# Design review: an antibody Fv against a putative pterin-4-alpha-carbinolamine dehydratase

A helix glutamate, paired with an arginine from the binder's CDR-H3, stood out in the acidic site on this putative pterin-4-alpha-carbinolamine dehydratase. All structures and binding outcomes here were computed, not measured.

Target: MKKLSESEIEKRLEELDGWDYVDGAIETSFEFKNFKDAFSVMTRIAFECESQNHHPDWSNVYNSLNIRLSTHDAEGVTERDFKLAQSIEEIIVSQ

Starting design: VH: EVQLVQSGAEVKKPGSSVKVSCKASGGTFKKYSISWVRQAPGQGLEWMGGITIILGTTNYAQKFQGRVTITADESTSTAYMELSSLRSEDTAVYYCARSGRRSLRRFSSWGQGTLVTVSS VL: NFMLTQPHSVSESPGKTVTISCTRSSGNIGNILMYWYQQRPGSAPTTVIYRKGRRASGVPDRFSGSIDSSSNSASLTISGLKTEDEADYYCQSHDKVDTDAVFGGGTKLTVL

Co-folded model of the target and the binder:
């Protein structure tokens, strides 16, 4: 899996509002209305992660969800990270 | 291309409220975050708060907490900002600005501004 | 909670280079996105620089943005200065979870 350059990453992020490239990963944060909404979204994301066989480094505190995506074997960000990020955004839109 | 058109100028008395509208066209309204930023005469830009439409959440600057209410109506693609208990110091141009799908990070499109004058 | 501090005004001659600073009072600026806006009198602001120094559509190459972690500041640099660059310039940032946006106080650029 090909590691993307910072230039390629920033170009892709133009189409992915709310995500940033920080310390070798793309990351985002969500503030939901309550814990139920946050957990429901996390559950849907988890099933998608299993479908893609690609998993985030993420944390949740009450209504706050932080997600970091990178590809460990590539020691950086790859197309797999952007594919999962796009799927996460589609899950958010569909609720 | 996203365009934001705001309601017209208003003259208000101290102690009253004002509600400014911001109608969006272009793109998909649900995917916007809309912020409100004001600018008093000769002064800088001051963020008041915003709404992340897709998540249904609002955030307000501490200074305006309790006086500002930001809402959105998806059926008309319109965001609103209501500021209550007006004082002369609230005299300013009020801008709405699109930031992004669900973040308040970049204000990429701005409304034309609405002058609100508070005087007795 | 943080502040963004800008010089009140800067001036420089046409053809020269000017740098406008924006210092963040807390938090490591190297991990934070900074944005720059240009505002001409009587007009709404427009974006000049977003993300990590990327120019907005239609912004000339002579505009650039940079970060200096040692001084915890961002800079907007305008080379080949033109009279049309005379405007107010604002930096802006946000907290980590996108709940607050903070503007700098603004810098009036005069081109003499």
């Amino acid at each position: 899996m090909k590691k993307l350059s910072e230039s390629e990453i920033e170009k892709r992020l133009e189409e992915l509002d709310g995500w940033d490239y920080v310390d070798g990963a793309i990351e985002t944060s969500f503030e939901f209305k309550n814990f139920k909404d946050a957990f429901s979204v996390m559950t849907r994301i988890a099933f998608e992660c299993e479908s893609q066989n690609h998993h985030p480094d993420w944390s949740n505190v009450y209504n706050s969800l932080n997600i970091r995506l990178s590809t460990h074997d590539a020691e950086g960000v790859t197309e797999r990270d952007f594919k999962l990020a796009q799927s996460i955004e589609e899950i958010i839109v569909s609720q | 291309e996203v365009q934001l058109v705001q309601s017209g100028a208003e003259v208000k008395k101290p102690g009253s409220s004002v509600k400014v509208s911001c109608k969006a066209s272009g793109g998909t309204f649900k995917k916007y975050s809309i912020s409100w930023v004001r600018q008093a005469p000769g002064q800088g830009l001051e963020w008041m708060g915003g709404i992340t439409i897709i998540l249904g959440t609002t955030n307000y600057a501490q200074k305006f907490q309790g006086r500002v209410t930001i809402t959105a109506d998806e059926s008309t693609s319109t965001a609103y900002m209501e500021l209550s208990s007006l004082r002369s110091e609230d005299t300013a141009v009020y801008y709405c600005a699109r930031s992004g799908r669900r973040s308040l990070r970049r204000f990429s499109s701005w409304g034309q501004g609405t002058l609100v004058t508070v005087s007795s | 909670n943080f502040m963004l501090t800008q010089p009140h005004s800067v001036s420089e001659s046409p053809g020269k280079t000017v740098t406008i600073s924006c210092t963040r009072s807390s938090g490591n600026i190297g991990n934070i996105l900074m944005y720059w806006y240009q505002q001409r009198p009587g007009s709404a602001p427009t974006t000049v620089i977003y993300r990590k120094g990327r120019r907005a559509s239609g912004v000339p190459d002579r505009f650039s943005g940079s970060i200096d972690s040692s001084s915890n500041s961002a800079s907007l640099t305008i080379s080949g200065l033109k009279t049309e660059d005379e405007a107010d310039y604002y930096c802006q940032s946000h907290d980590k979870v996108d709940t607050d946006a903070v503007f700098g106080g603004g810098t009036k650029l005069t081109v003499l």

H: and L: mark the binder's heavy and light chains, and unprefixed residues belong to the target. Numbering is sequential along each chain.

## H:L104F

H:Leu104, in CDR-H3, had no lasting target contact. For predicted binding, its replacement was neutral, so the starting design stayed. The phenylalanine also found no partner, which probably explains the result, although contacts shifted elsewhere.

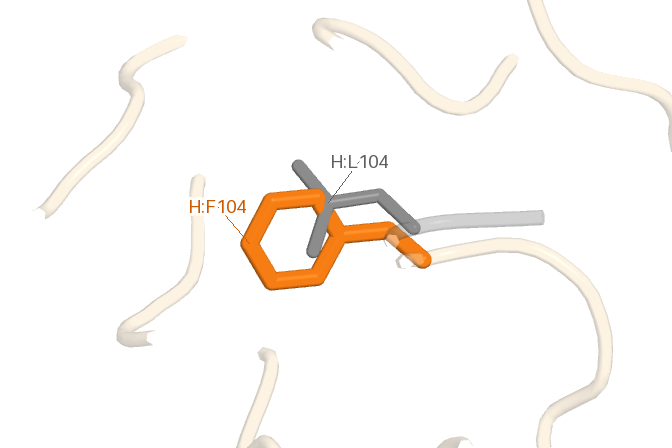
H:L104F, with the old side chain gray and the new one orange; target residues, blue in close-ups, are too distant to appear. Only one of the repeated predictions is pictured each time, with dashes for its possible hydrogen bonds; the text follows the consensus of the predictions, so the two can differ.

## H:I54L/H:G56D/H:R101G

In CDR-H2, H:Ile54 rested against Ile92 and Val93, and H:Gly56 grazed Lys33. H:Arg101, in CDR-H3, held Asp17 through packing and a backbone hydrogen bond. With these replacements, the binder was predicted to underperform the starting design. No reliable complex emerged, leaving the cause open.

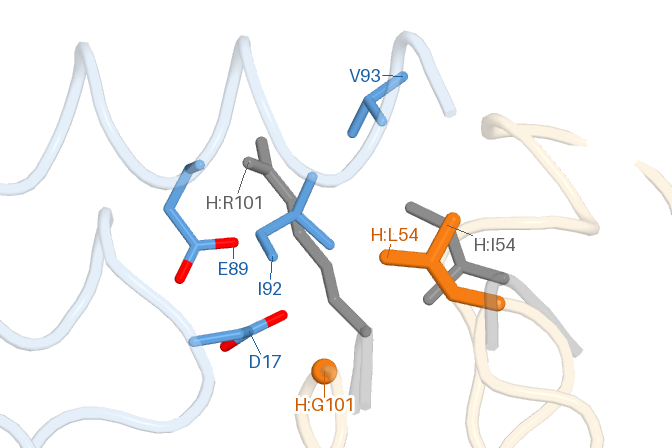
H:R101G and H:I54L with Asp17, Glu89, Ile92 and Val93.

## H:G56D/L:G30R/L:R54Q

H:Gly56 grazed Lys33, L:Gly30 in CDR-L1 had no partner, and L:Arg54 in CDR-L2 formed a salt bridge with Glu14. This variant was predicted to bind better and was carried forward. H:Asp56 formed a salt bridge with Lys33, L:Arg30 stayed free, and L:Gln54 only brushed Glu14. The new charge pair may have outweighed the lost one, though no replacement was isolated.

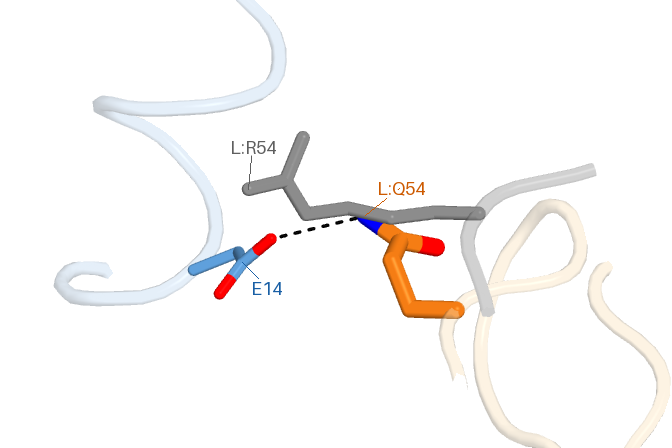
L:R54Q beside Glu14.

## H:K31Y

H:Lys31, in CDR-H1, scarcely reached Val93. The prediction was an improvement on the best design so far, and the tyrosine was kept. Its ring lay against Val93, probably offering that nonpolar side chain a broader surface than flexible lysine had. CDR-H3 also gained hydrogen bonds to Asp17 and Gly18.

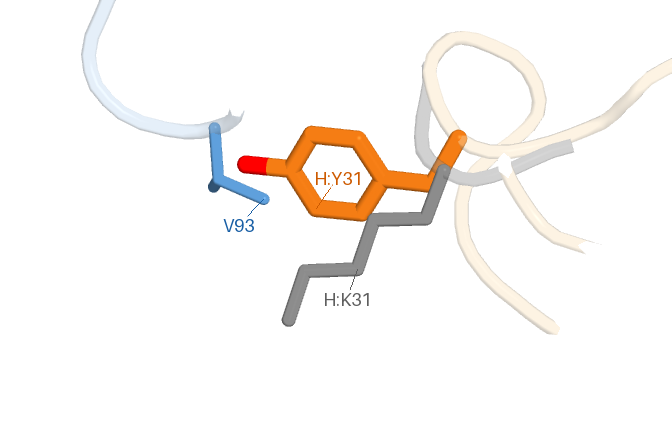
H:K31Y beside Val93.

## H:G100S/L:H94Y/L:K96R

H:Gly100, in CDR-H3, brushed Asp17, while L:His94 and L:Lys96 in CDR-L3 lacked stable contacts. The modeled complex suggested that these replacements loosened binding. H:Ser100 pressed against Asp17, L:Tyr94 grazed Asp20, and L:Arg96 paired with Glu27 near the like-charged Arg68. Despite further new contacts, CDR-H3 lost hydrogen bonds to Asp17 and Gly18, possibly the greater cost.

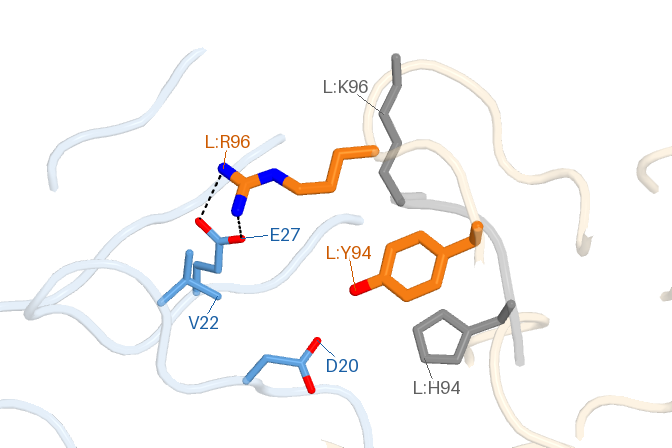
L:K96R and L:H94Y with Asp20, Val22 and Glu27.

## H:D56Y/H:T57Y/L:Y50F

H:Asp56 paired with Lys33, H:Thr57 lay against Phe32 and Lys33, and framework residue L:Tyr50 contacted Glu14. The set was strongly unfavorable for predicted binding and gave no dependable structure. Removing the charge pair and crowding CDR-H2 with two rings were plausible causes.

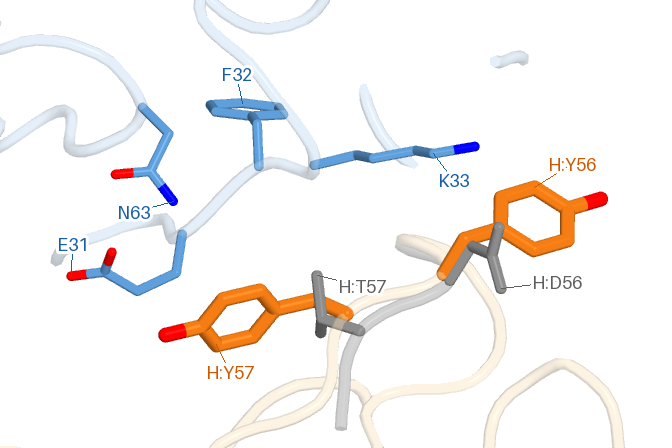
H:T57Y and H:D56Y with Glu31, Phe32 and Lys33.

## H:G100S/H:R102K/L:K96R

H:Arg102, in CDR-H3, paired with Glu89, lay against Phe30 and hydrogen-bonded to Asp17, Thr28 and the Ser29 backbone. H:Gly100 brushed Asp17, and L:Lys96 was free. As far as modeled binding went, the replacements were highly detrimental. H:Ser100 bonded to the Gly18 backbone, and L:Arg96 paired with Glu27. H:Lys102 retained Glu89 but lost Thr28 and Ser29, suggesting that charge alone could not substitute for arginine's branched hydrogen-bonding group.

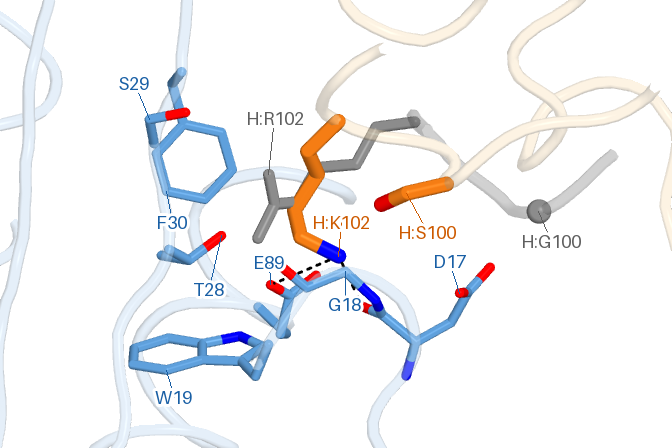
H:R102K and H:G100S with Asp17, Gly18, Thr28, Ser29, Phe30 and Glu89.

## H:S103N

H:Ser103, in CDR-H3, hydrogen-bonded to Asp17. With asparagine in place, the binder was predicted to fall behind the best design so far. H:Asn103 merely grazed Gly18, and neighboring hydrogen bonds to Asp17 and Gly18 disappeared. The larger amide apparently could not reproduce the short hydroxyl's geometry.

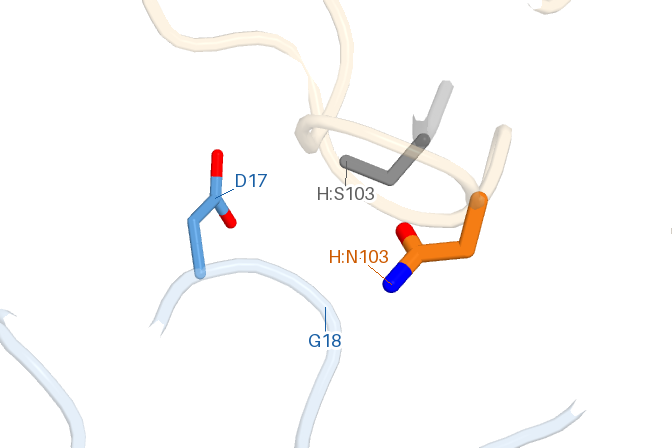
H:S103N with Asp17 and Gly18.

## H:S33A/L:L33A/L:K52N

H:Ser33 in CDR-H1 had no partner, L:Leu33 in CDR-L1 brushed Asp20, and L:Lys52 in CDR-L2 formed a salt bridge with Glu10. This variant was expected to bind worse. The alanines changed little locally, but neutral L:Asn52 lost Glu10, the likeliest cost.

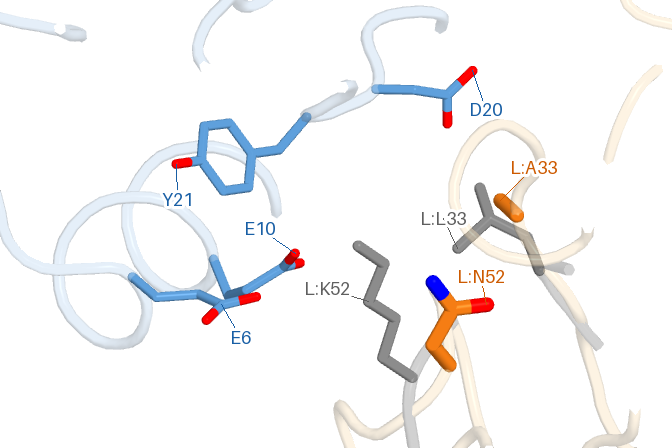
L:K52N and L:L33A with Glu6, Glu10, Asp20 and Tyr21.

## H:K30T/H:R102Y/L:L33M

H:Lys30 in CDR-H1 grazed Gln95, L:Leu33 grazed Asp20, and H:Arg102 held its network around Glu89. The computed result was a large regression, with no trustworthy binding arrangement. Tyrosine could not supply the salt bridge, which may have contributed.

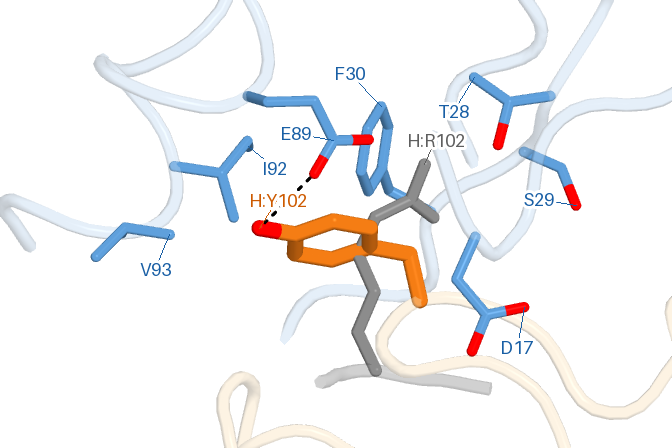
H:R102Y with Asp17, Thr28, Ser29, Phe30 and Glu89.

## H:Y32H/L:K96R/L:D100R

H:Tyr32 in CDR-H1 and L:Lys96 and L:Asp100 in CDR-L3 all lacked persistent contacts. Modeling suggested that the replacements tightened binding, and they were kept. Of the three, only L:Arg96 reached the target, brushing Ser29, while neighboring L:Val97 settled against Glu31. These contacts explained little, though added positive charge may have suited the acidic surface.

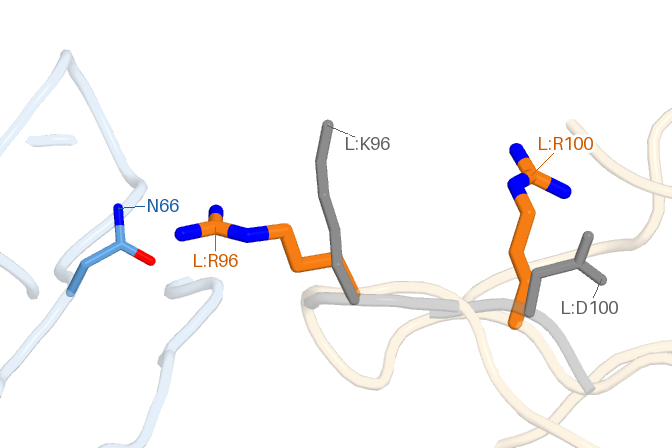
L:K96R and L:D100R with Asn66.

## H:Y31F/H:D56Y/L:K52N

H:Tyr31 lay against Val93, H:Asp56 paired with Lys33, and L:Lys52 paired with Glu10. The combination was very unfavorable for predicted binding. H:Phe31 preserved the packing, but the other two positions disengaged. Losing both salt bridges, along with CDR-H3 hydrogen bonds to Asp17, probably drove the decline.

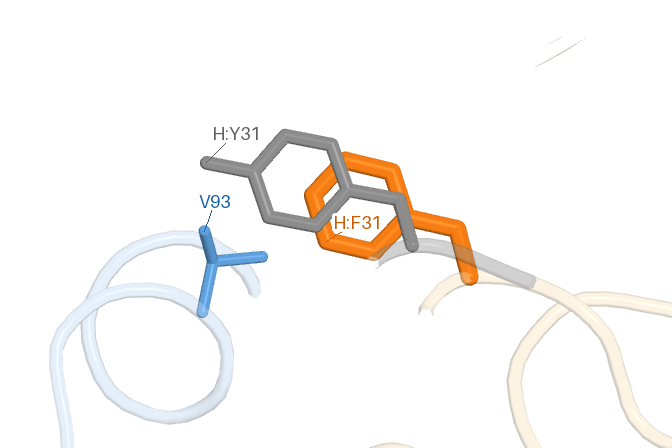
H:Y31F beside Val93.

## H:S103G

H:Ser103 now held Asp17 through both backbone and side chain. For computed binding, glycine was detrimental. Both hydrogen bonds vanished, as did the one from H:Arg102 to Asp17. With smaller and larger residues each faring worse, serine's hydroxyl seemed to help organize this loop.

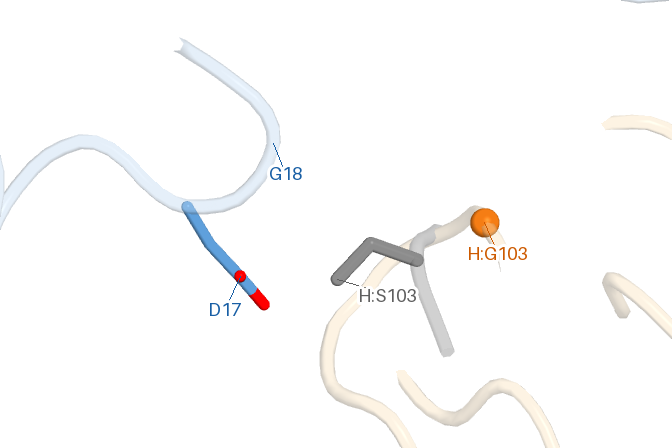
H:S103G with Asp17 and Gly18.

## H:D56W/H:S103Y/L:D98T

H:Asp56 paired with Lys33, H:Ser103 held Asp17, and L:Asp98 in CDR-L3 skimmed Gly18. With these replacements, the binder fell far below the best design so far in the predictions. H:Trp56 only grazed Lys33, and L:Thr98 grazed Glu31. H:Tyr103 reached Gly18, Thr28 and Ser29, but these contacts apparently could not offset the lost salt bridge and Asp17 bonds.

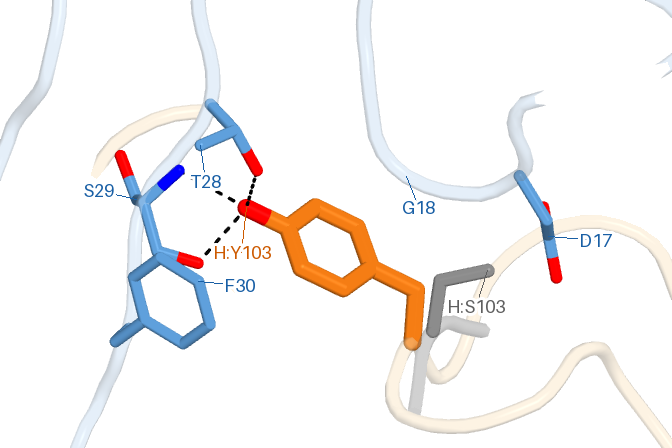
H:S103Y with Asp17, Gly18, Thr28, Ser29 and Phe30.

## L:L33V/L:D98V/L:T99V

L:Leu33 brushed Asp20, L:Asp98 skimmed Gly18, and L:Thr99 rested on Glu31. This variant was predicted to bind better and was carried forward. The valines made little or no contact, but H:Arg102 gained packing against Glu89, L:Asn31 met Val22, and L:Tyr50 hydrogen-bonded to Glu14. Removing a negative charge or subtly reseating the loops may have helped.

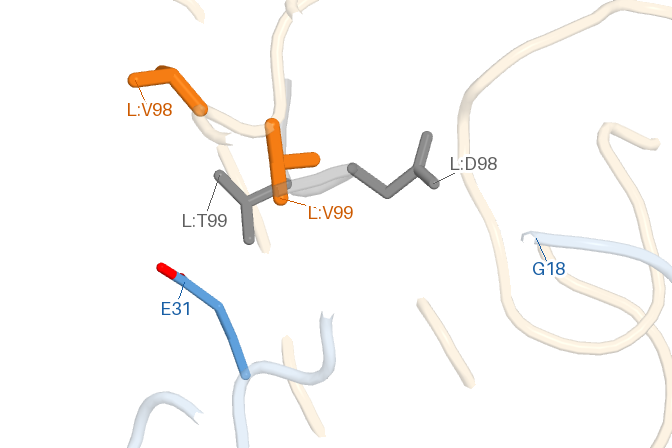
L:T99V and L:D98V with Gly18 and Glu31.

## H:I54L/H:F107L/H:S108D

H:Ile54 rested against Val93, while H:Phe107 and H:Ser108 in CDR-H3 had no stable target partners. The modeled complex pointed to looser binding. H:Leu54 contacted both Ile92 and Val93, and the other two remained unengaged, so the contacts did not explain the loss.

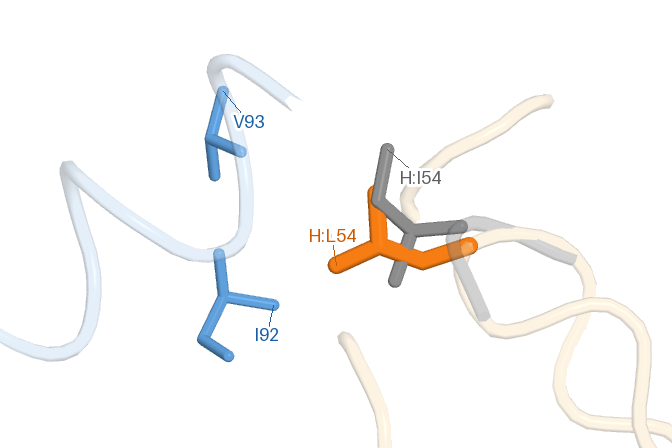
H:I54L with Ile92 and Val93.

## H:I54L/H:G100S/H:R102K

H:Ile54 touched Val93, H:Gly100 brushed Asp17, and H:Arg102 linked Asp17, Thr28, Ser29, Phe30 and Glu89. The set was highly unfavorable for predicted binding, and the complex could not be placed reliably. This echoed the earlier variant containing H:G100S/H:R102K, without separating their effects.

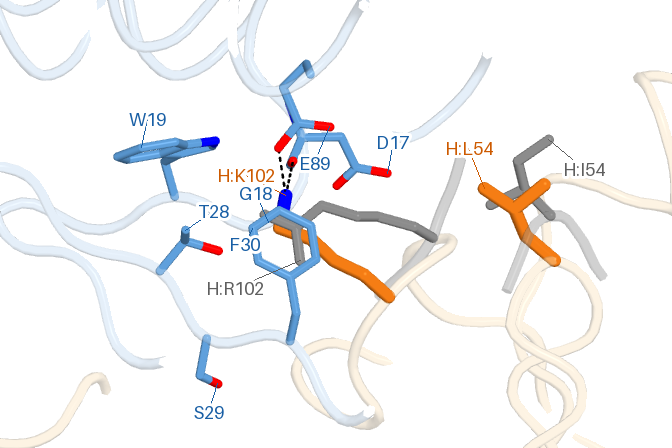
H:R102K and H:I54L with Asp17, Thr28, Ser29, Phe30 and Glu89.

## The final design and what the target favored

The best design overall was the one completed by L:L33V/L:D98V/L:T99V. It also carried H:G56D/L:G30R/L:R54Q, H:K31Y and H:Y32H/L:K96R/L:D100R. It was predicted to bind far better than the start, with a confidently modeled interface.

Final design: VH: EVQLVQSGAEVKKPGSSVKVSCKASGGTFKYHSISWVRQAPGQGLEWMGGITIILDTTNYAQKFQGRVTITADESTSTAYMELSSLRSEDTAVYYCARSGRRSLRRFSSWGQGTLVTVSS VL: NFMLTQPHSVSESPGKTVTISCTRSSGNIRNIVMYWYQQRPGSAPTTVIYRKGQRASGVPDRFSGSIDSSSNSASLTISGLKTEDEADYYCQSHDRVVVRAVFGGGTKLTVL

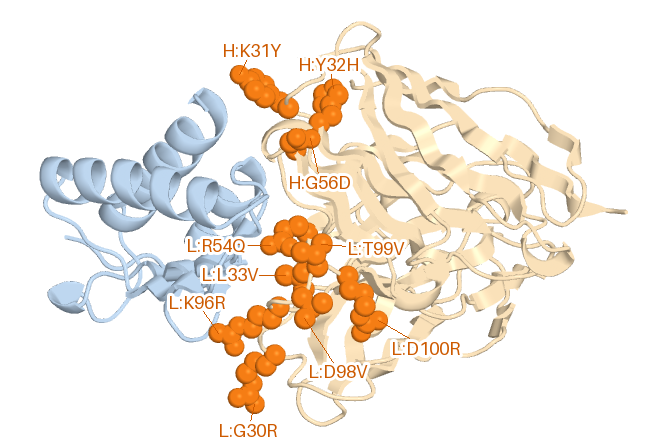
The final complex, with the target pale blue, the binder pale orange and side chains that differ from the start as orange spheres.

The predictions favored a polar center in CDR-H3, with H:Arg102 spanning Glu89 and the Thr28 to Phe30 strand, the small hydroxyl of H:Ser103 on Asp17, and H:Arg105 paired with Asp20. Beside it, they favored an aromatic ring at H:31 against Val93 and an acid at H:56 facing Lys33, with H:Ile54 on Val93 and H:Leu55 and H:Thr57 on Phe32. On the light chain, basic L:Arg51 and L:Lys52 together met Glu6, Glu10 and Asp20, while L:Tyr50 held Glu14.

The predictions argued against replacing H:Ser103. Less directly, because the replacements came in groups, they also disfavored lysine or tyrosine at H:102, rings at H:56, serine at H:100, leucine at H:54 and loss of the charge at L:52. Every variant that gave up the bonds between H:Ser103 and Asp17 was predicted to bind worse, whatever new contacts it made.